Changing an antibody interface against a GIY-YIG domain protein

The target is a GIY-YIG domain-containing protein. Its site spans helices, strands and loops, mixing exposed aromatic side chains with many lysines and arginines and a few glutamates.

Target sequence: MNYTYILRCRDGSLYTGWTNNLEKRLACHNEGKGAKYTRARRPVELAYYETFQTKEEAMRREWEIKRMTRAGKILLIEKQWKSGKK

Starting antibody Fv: VH: QITLKESGPTLVKPTQTLTLTCSFSGFSVSSDDVVVGWIRQPPGKALEWLALILSDDFISHTTSLKTRLTISKDTSKNQVVLTMTNMDPVDTATYYCARARQIEDSSGFTFLIWGQGTTVTVSS VL: ELVLTQPPSVSAAPGQKVTISCSGSSSASDEALISWYQQLPGTAPKLLIYDYDDRPSGIPDRFSGSKSGTSATLGITGLQTGDEADYYCGTFDTRLGAAVFGGGTELTVL

This is the structural model for those sequences.
Amino acid sequence: MNYTYILRCRDGSLYTGWTNNLEKRLACHNEGKGAKYTRARRPVELAYYETFQTKEEAMRREWEIKRMTRAGKILLIEKQWKSGKK
Amino acid sequence: QITLKESGPTLVKPTQTLTLTCSFSGFSVSSDDVVVGWIRQPPGKALEWLALILSDDFISHTTSLKTRLTISKDTSKNQVVLTMTNMDPVDTATYYCARARQIEDSSGFTFLIWGQGTTVTVSS
Amino acid sequence: ELVLTQPPSVSAAPGQKVTISCSGSSSASDEALISWYQQLPGTAPKLLIYDYDDRPSGIPDRFSGSKSGTSATLGITGLQTGDEADYYCGTFDTRLGAAVFGGGTELTVL
């Protein structure tokens, strides 16, 4: 299973990535072993995710989400919150 | 050992279509982690990225050349093929193919393994 | 859109240190990671540095990369005449799914 995700960083910024193991990746980010962007902005929390069967699908969704404005990303996050637990 | 090698014509006339191949050794073009890019360099000028093809055949092109570029895989020959239509003297360059390294925790790429390049001159 | 700007040339004497800067345009994302490529005369580019400061296997530690604010810097210490080359920074714009290269910097070892 592959995931496209958004993290909320300590400074309020949003980081978009992909992974095949969401829990392990979140732990890596908070241990300072994840992306260089999030390393200086710890702690981070999972704000949003989507699931895909292939890594290529998850990667392309990352490109799409990164083209969104901050307001657009916030709408994704809020819509997922309203529909259930994260 | 993983290597890439470009091949194709060295001379093309204006308006003709250029076809270049990138041949692989040490891996299969159908492997699930293979991403290949094309980069060119006009004489004495900077590197210019042209396109890349993902392992699932999804294609990204530089915007300025999008309508002129086609990329495909030829699995029977273990190659990636670049086609560029309507060649012009300004397209004279050395053309490189390169295998991309995926950036961990990102959908981005860097070009780790480069071919030696092939020089294409466009003149009448 | 995203443009990477490098000085056109730098020079230093053998044994000295040199730095080469790479600045992204105002549309650059803080998430963008800079790589550095060396192109010796008449040869294909070779990856020197990826992800701002990581070295591929086989690259000597006298080549280093760093980030300062919105700029990336390639540092070369103990300059050798064999270091004369063009140096390019590059990034991948994950919004567009597109690679971008800087204009290149010609290093001369005097």

Every structure and binding outcome here is computed, with no experiment behind it. Antibody residues carry HC or LC for the heavy or light chain, and unlabelled residues are the target's. Numbering is sequential along each chain. Each mutant is built on and compared with the working design, the best so far.

The first mutant combines HC D57K with LC D30E/E31D. HC Asp57 has no steady contact, while LC Asp30 and LC Glu31 lie against Tyr37 and form salt bridges with Arg41 and Lys66, respectively. Computed binding is much tighter, and this becomes the working design. LC Asp31 keeps Tyr37 and Lys66, LC Glu30 loses Arg41, and HC Lys57 only grazes the target. HC Asp56 leaves Glu56 and Arg60, so relief of repulsion with Glu56 may contribute.

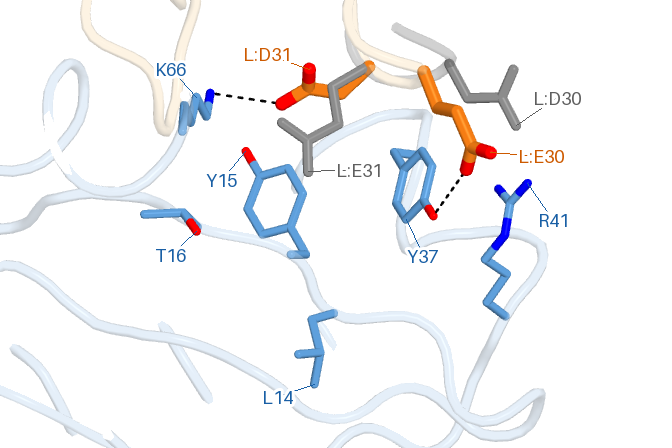
LC D30E/E31D near Tyr37, Arg41 and Lys66, with old side chains gray, new ones orange and target residues blue. Dashes in these pictures mark polar contacts in a single prediction; the text follows the consensus of the predictions, so the two can differ.

Next come HC I59K/S106P and LC A28L. HC Ile59 and HC Ser106 make backbone hydrogen bonds with Arg60 and Trp18, respectively, and LC Ala28 has no partner. The changes are predicted to be detrimental. The Arg60 bond survives, but the Trp18 bond and some packing on Met59 disappear, possibly because proline constrains the CDR-H3 loop.

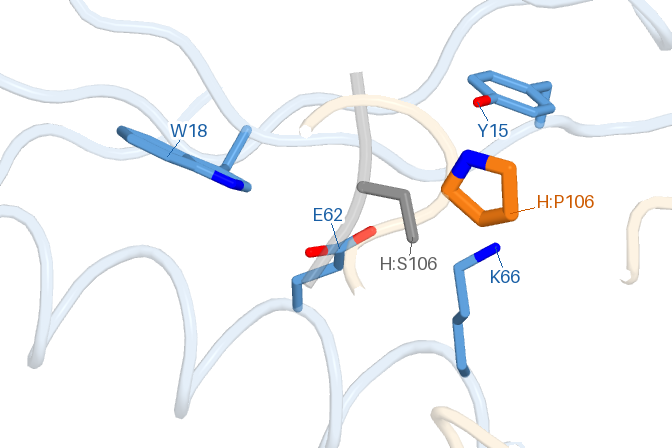
HC S106P with Tyr15, Trp18, Glu62 and Lys66.

HC F109V with LC D54Q/T94I alters, in order, a contact with Met59, a salt bridge to Lys36 and a light touch on Trp63 and Lys66. The predicted result is a large loss in binding. No reliable pose emerges, so contacts cannot explain it.

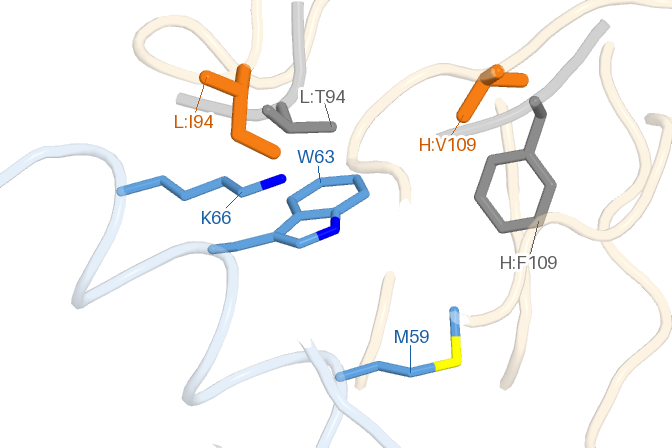
HC F109V and LC T94I with Met59, Trp63 and Lys66.

HC S106D with LC D31W/G97M replaces the serine bonded to Trp18, the aspartate meeting Tyr37 and Lys66, and a glycine skimming Trp63. Modelled recognition is far poorer. HC Asp106 bonds to Tyr15 and LC Met97 reaches Trp63, but LC Trp31 holds nothing. Losing the Lys66 salt bridge is one likely cost.

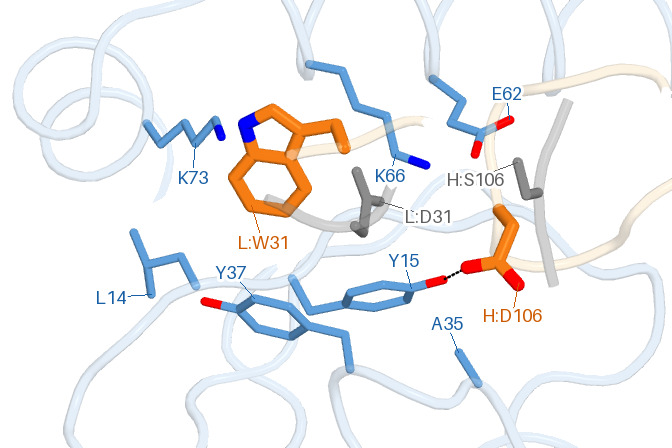
HC S106D and LC D31W with Tyr15, Tyr37, Glu62 and Lys66.

In HC L54I/S55Y with LC F92Y, the original leucine rests on Lys55, Glu56 and Met59, the serine bonds to Glu56, and the phenylalanine meets Trp63. Computed binding is much weaker. Crowding by the larger side chains is conceivable, but there is no dependable structure to show it.

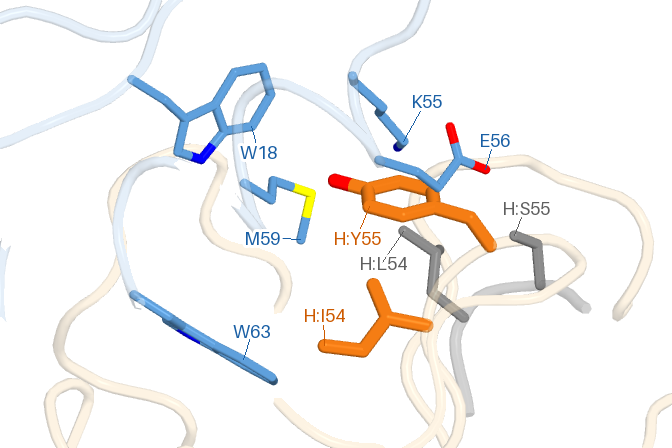
HC L54I/S55Y laid onto the earlier pose, near Lys55, Glu56 and Met59.

HC E104G with LC D51S/D53S removes acids: the first pairs with Arg25 and the others engage Lys36. This is predicted to harm binding. Both serines hydrogen-bond to Lys36, while the glycine touches nothing steadily. Neutral hydrogen bonds probably compensate poorly for salt bridges on this basic surface.

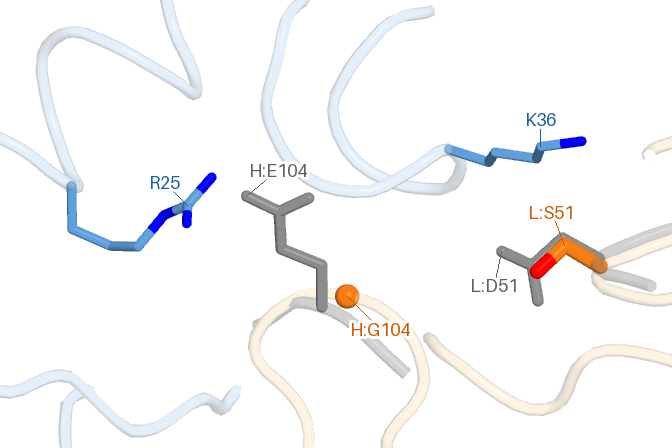
HC E104G and LC D51S with Arg25 and Lys36.

HC D105Y with LC D31E/G97F changes the aspartate holding Tyr15 and Arg25, the aspartate paired with Lys66, and the glycine beside Trp63. Predicted binding falls far below the working design's. HC Tyr105 lies against Trp18, Thr19 and Arg25, LC Glu31 keeps Lys66, and LC Phe97 reaches Trp63. However, the tyrosine cannot form a salt bridge, and HC Phe58 and HC Ser60 lose Trp63. The new packing may displace more useful contacts.

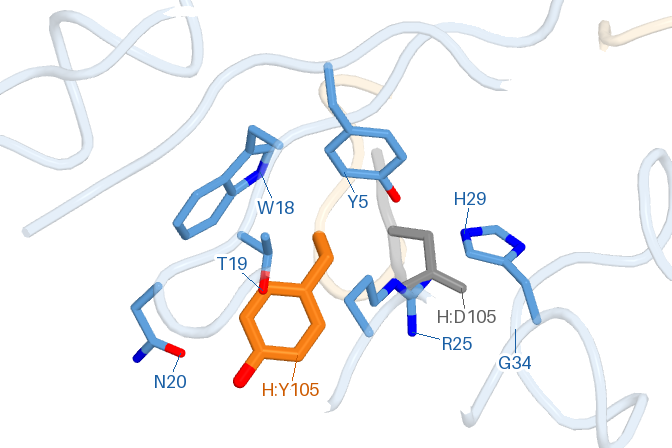
HC D105Y with Trp18, Thr19 and Arg25.

HC K57D/I59E with LC D31E restores the starting residues near Glu56 and Lys66 and replaces the isoleucine bonded to Arg60. Recognition is predicted to be much poorer. LC Glu31 retains Lys66, but neither HC acid finds a partner, and HC Leu54 loses Lys55 and Met59. Extra negative charge in CDR-H2 may be unwelcome near Glu56.

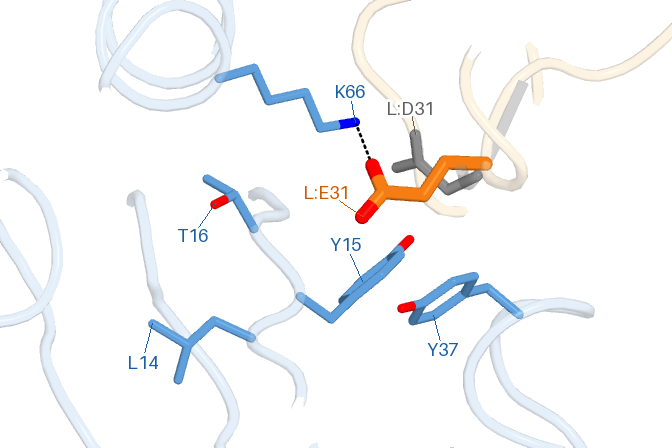
LC D31E with Tyr15, Tyr37 and Lys66.

HC S55N/I59Y/S106I changes residues that hydrogen-bond with Glu56, Arg60 and Trp18, respectively. Computed binding is tighter, and this mutant becomes the working design. HC Asn55 both bonds to and packs against Glu56, HC Tyr59 only brushes Arg60, and HC Ile106 rests on Glu62. Elsewhere, HC Lys57 meets Glu56 and LC Glu30 pairs with Arg41. Fuller packing plausibly outweighs the lost hydrogen bonds, though no single change can be credited.

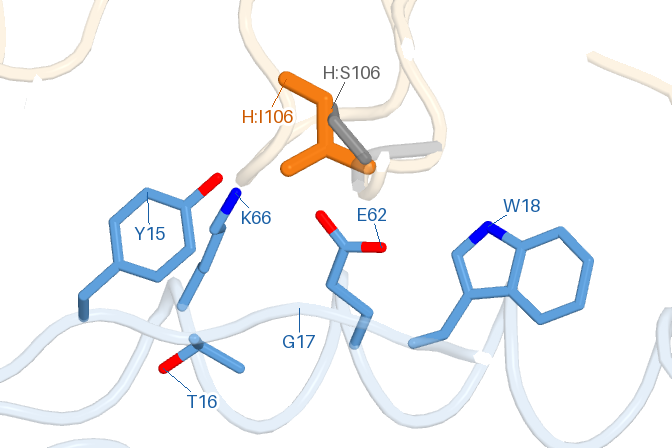
HC S106I with Tyr15, Trp18, Glu62 and Lys66.

HC D32E/S60H/D105E alters a backbone bond with Lys55, a contact with Trp63, and an aspartate now engaging Tyr5, Tyr15, Trp18 and Arg25. It is predicted to be strongly detrimental. The first two contacts persist, but HC Glu105 keeps only Tyr15. This network seems to depend on side-chain length as well as charge.

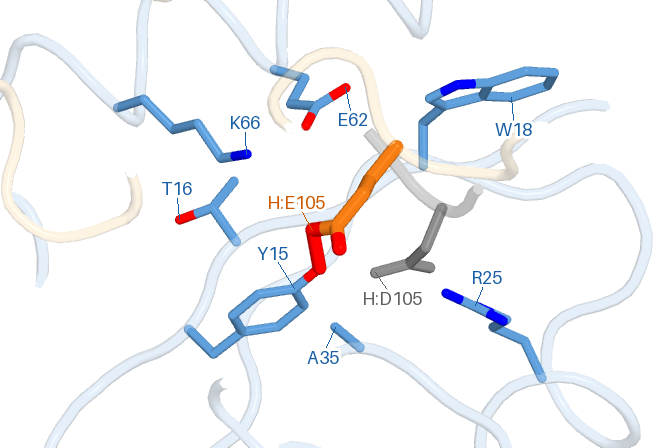
HC D105E with Tyr15, Trp18 and Arg25.

HC Q102N with LC D31F/D51E changes a glutamine grazing Trp18 and Met59, the aspartate on Tyr15, Tyr37 and Lys66, and an aspartate bonded to Lys36. The modelled result is a large loss. LC Glu51 adds packing on Lys36, but the other new residues make no lasting contact. Again, an aromatic ring at LC 31 appears a poor substitute for a charge pair.

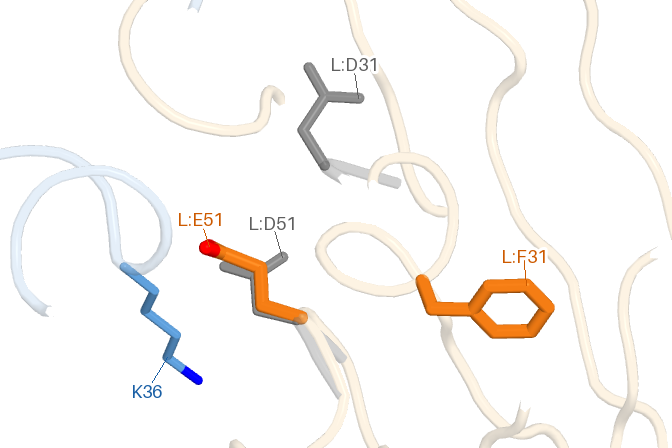
LC D31F/D51E with Lys36, the old binder laid onto the new pose.

In HC F58W/Y59H with LC D54R, the outgoing phenylalanine spans Glu56, Met59, Arg60 and Trp63, the tyrosine brushes Arg60, and the aspartate pairs with Lys36. Predicted recognition is far poorer. Both HC positions lose Arg60, and LC Arg54 sits near Arg39. Exchanging attraction for repulsion probably contributes.

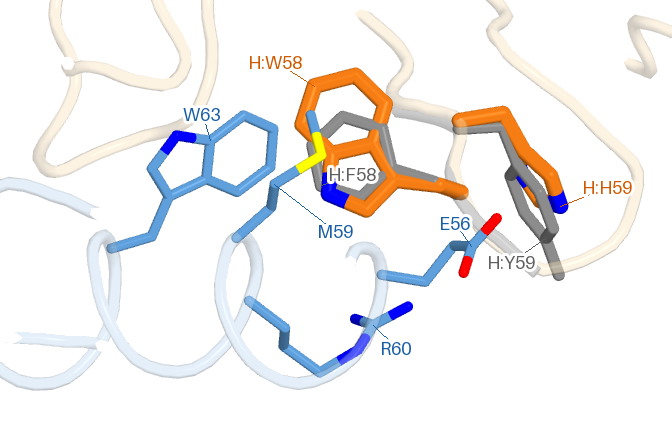
HC F58W/Y59H with Glu56, Met59, Arg60 and Trp63.

HC D33Q/F58D with LC T94N replaces that same phenylalanine, an aspartate just reaching Lys55, and a threonine now bonded to Lys66. Computed binding is much weaker. No trustworthy pose results, although an acid would be expected to fit badly beside Glu56 and the nonpolar Met59 and Trp63.

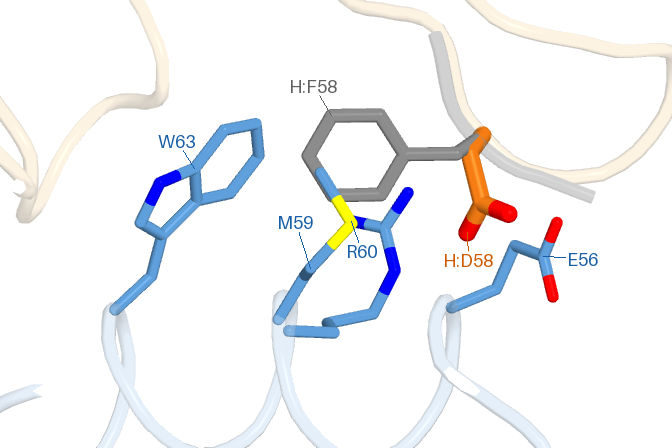
HC F58D laid onto the earlier pose, with Glu56, Met59, Arg60 and Trp63.

HC N55S/I106G with LC Y52N shrinks the residues on Glu56 and Glu62, plus a tyrosine without steady contact. The combination is predicted to be very damaging. HC Ser55 keeps Glu56, but HC Gly106 hardly reaches Glu62, and HC Glu104 and HC Asp105 lose their salt bridges to Arg25. Glycine may loosen the loop that positions them.

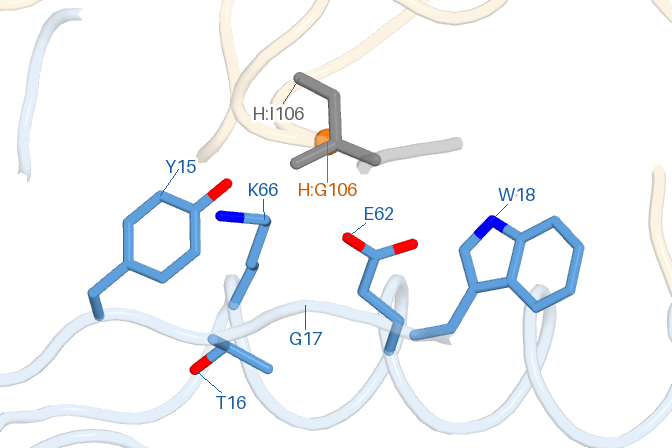
HC I106G with Trp18, Glu62 and Lys66.

HC F58L/E104W with LC D53Q replaces the ring against Met59 and Trp63 and the acids paired with Arg25 and Lys36. Predicted binding drops far below that of the working design. Lost charge pairing is a reasonable suspicion, but the pose is too uncertain to confirm it.

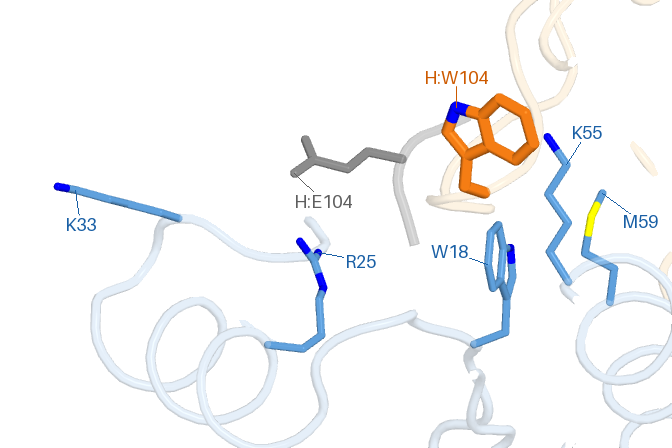
HC E104W laid onto the earlier pose, with Trp18, Arg25 and Lys33.

HC N55S with LC E30D/T94S shortens the residues contacting Glu56, Arg41 and Lys66, respectively. Modelled recognition is about the same, and the working design stays. HC Ser55 still bonds to Glu56, LC Asp30 trades Arg41 for Tyr37, and LC Ser94 remains against Lys66 without its hydrogen bond. These positions seem to tolerate similar polar residues.

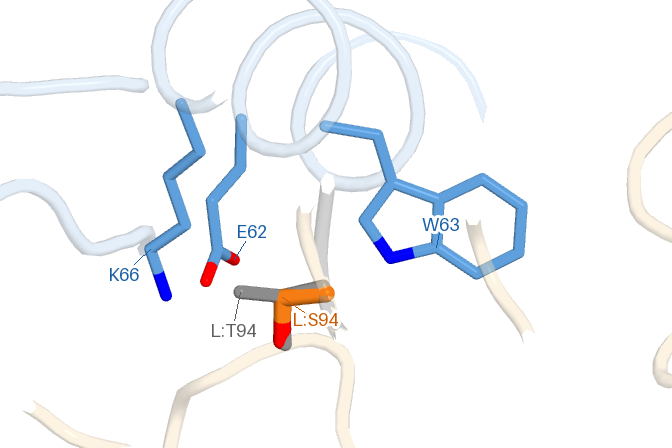
LC T94S with Glu62, Trp63 and Lys66.

The best design overall carries HC S55N/D57K/I59Y/S106I and LC D30E/E31D. It is predicted to bind far better than the start, with a confidently modelled interface.

Final sequence: VH: QITLKESGPTLVKPTQTLTLTCSFSGFSVSSDDVVVGWIRQPPGKALEWLALILNDKFYSHTTSLKTRLTISKDTSKNQVVLTMTNMDPVDTATYYCARARQIEDISGFTFLIWGQGTTVTVSS VL: ELVLTQPPSVSAAPGQKVTISCSGSSSASEDALISWYQQLPGTAPKLLIYDYDDRPSGIPDRFSGSKSGTSATLGITGLQTGDEADYYCGTFDTRLGAAVFGGGTELTVL

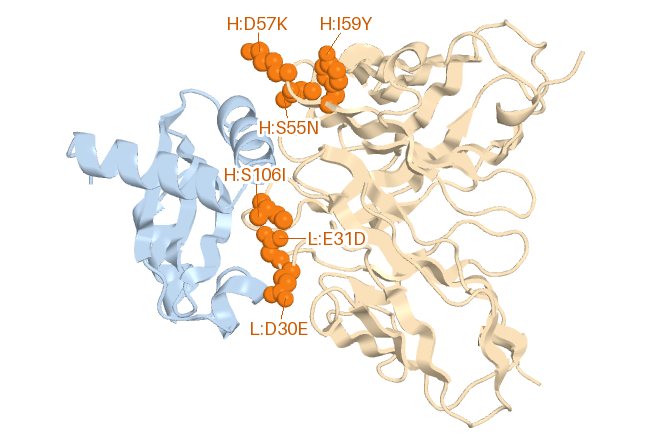
The final complex, with the target pale blue, the binder pale orange and changed side chains as orange spheres.

For this target, the predictions favor acids facing the basic residues: HC Glu104 and HC Asp105 at Arg25, LC Asp31 at Lys66, and LC Asp51, LC Asp53 and LC Asp54 around Lys36. Short aspartates appear best at HC 105 and LC 31. They also favor nonpolar packing on Met59 and Trp63 from HC Leu54, HC Phe58 and LC Phe92, with HC Ile106 against Glu62 and the small HC Ser107 hydrogen-bonding to the same helix. Glu56 is best met by a small polar residue at HC 55 and lysine at HC 57.

The predictions disfavor added acids in CDR-H2, positive charge at LC 54, aromatics at LC 31, bulk at LC 97, replacement of HC Phe58, and glycine, proline or aspartate at HC 106. Because every mutant combines changes, each of these preferences remains an inference.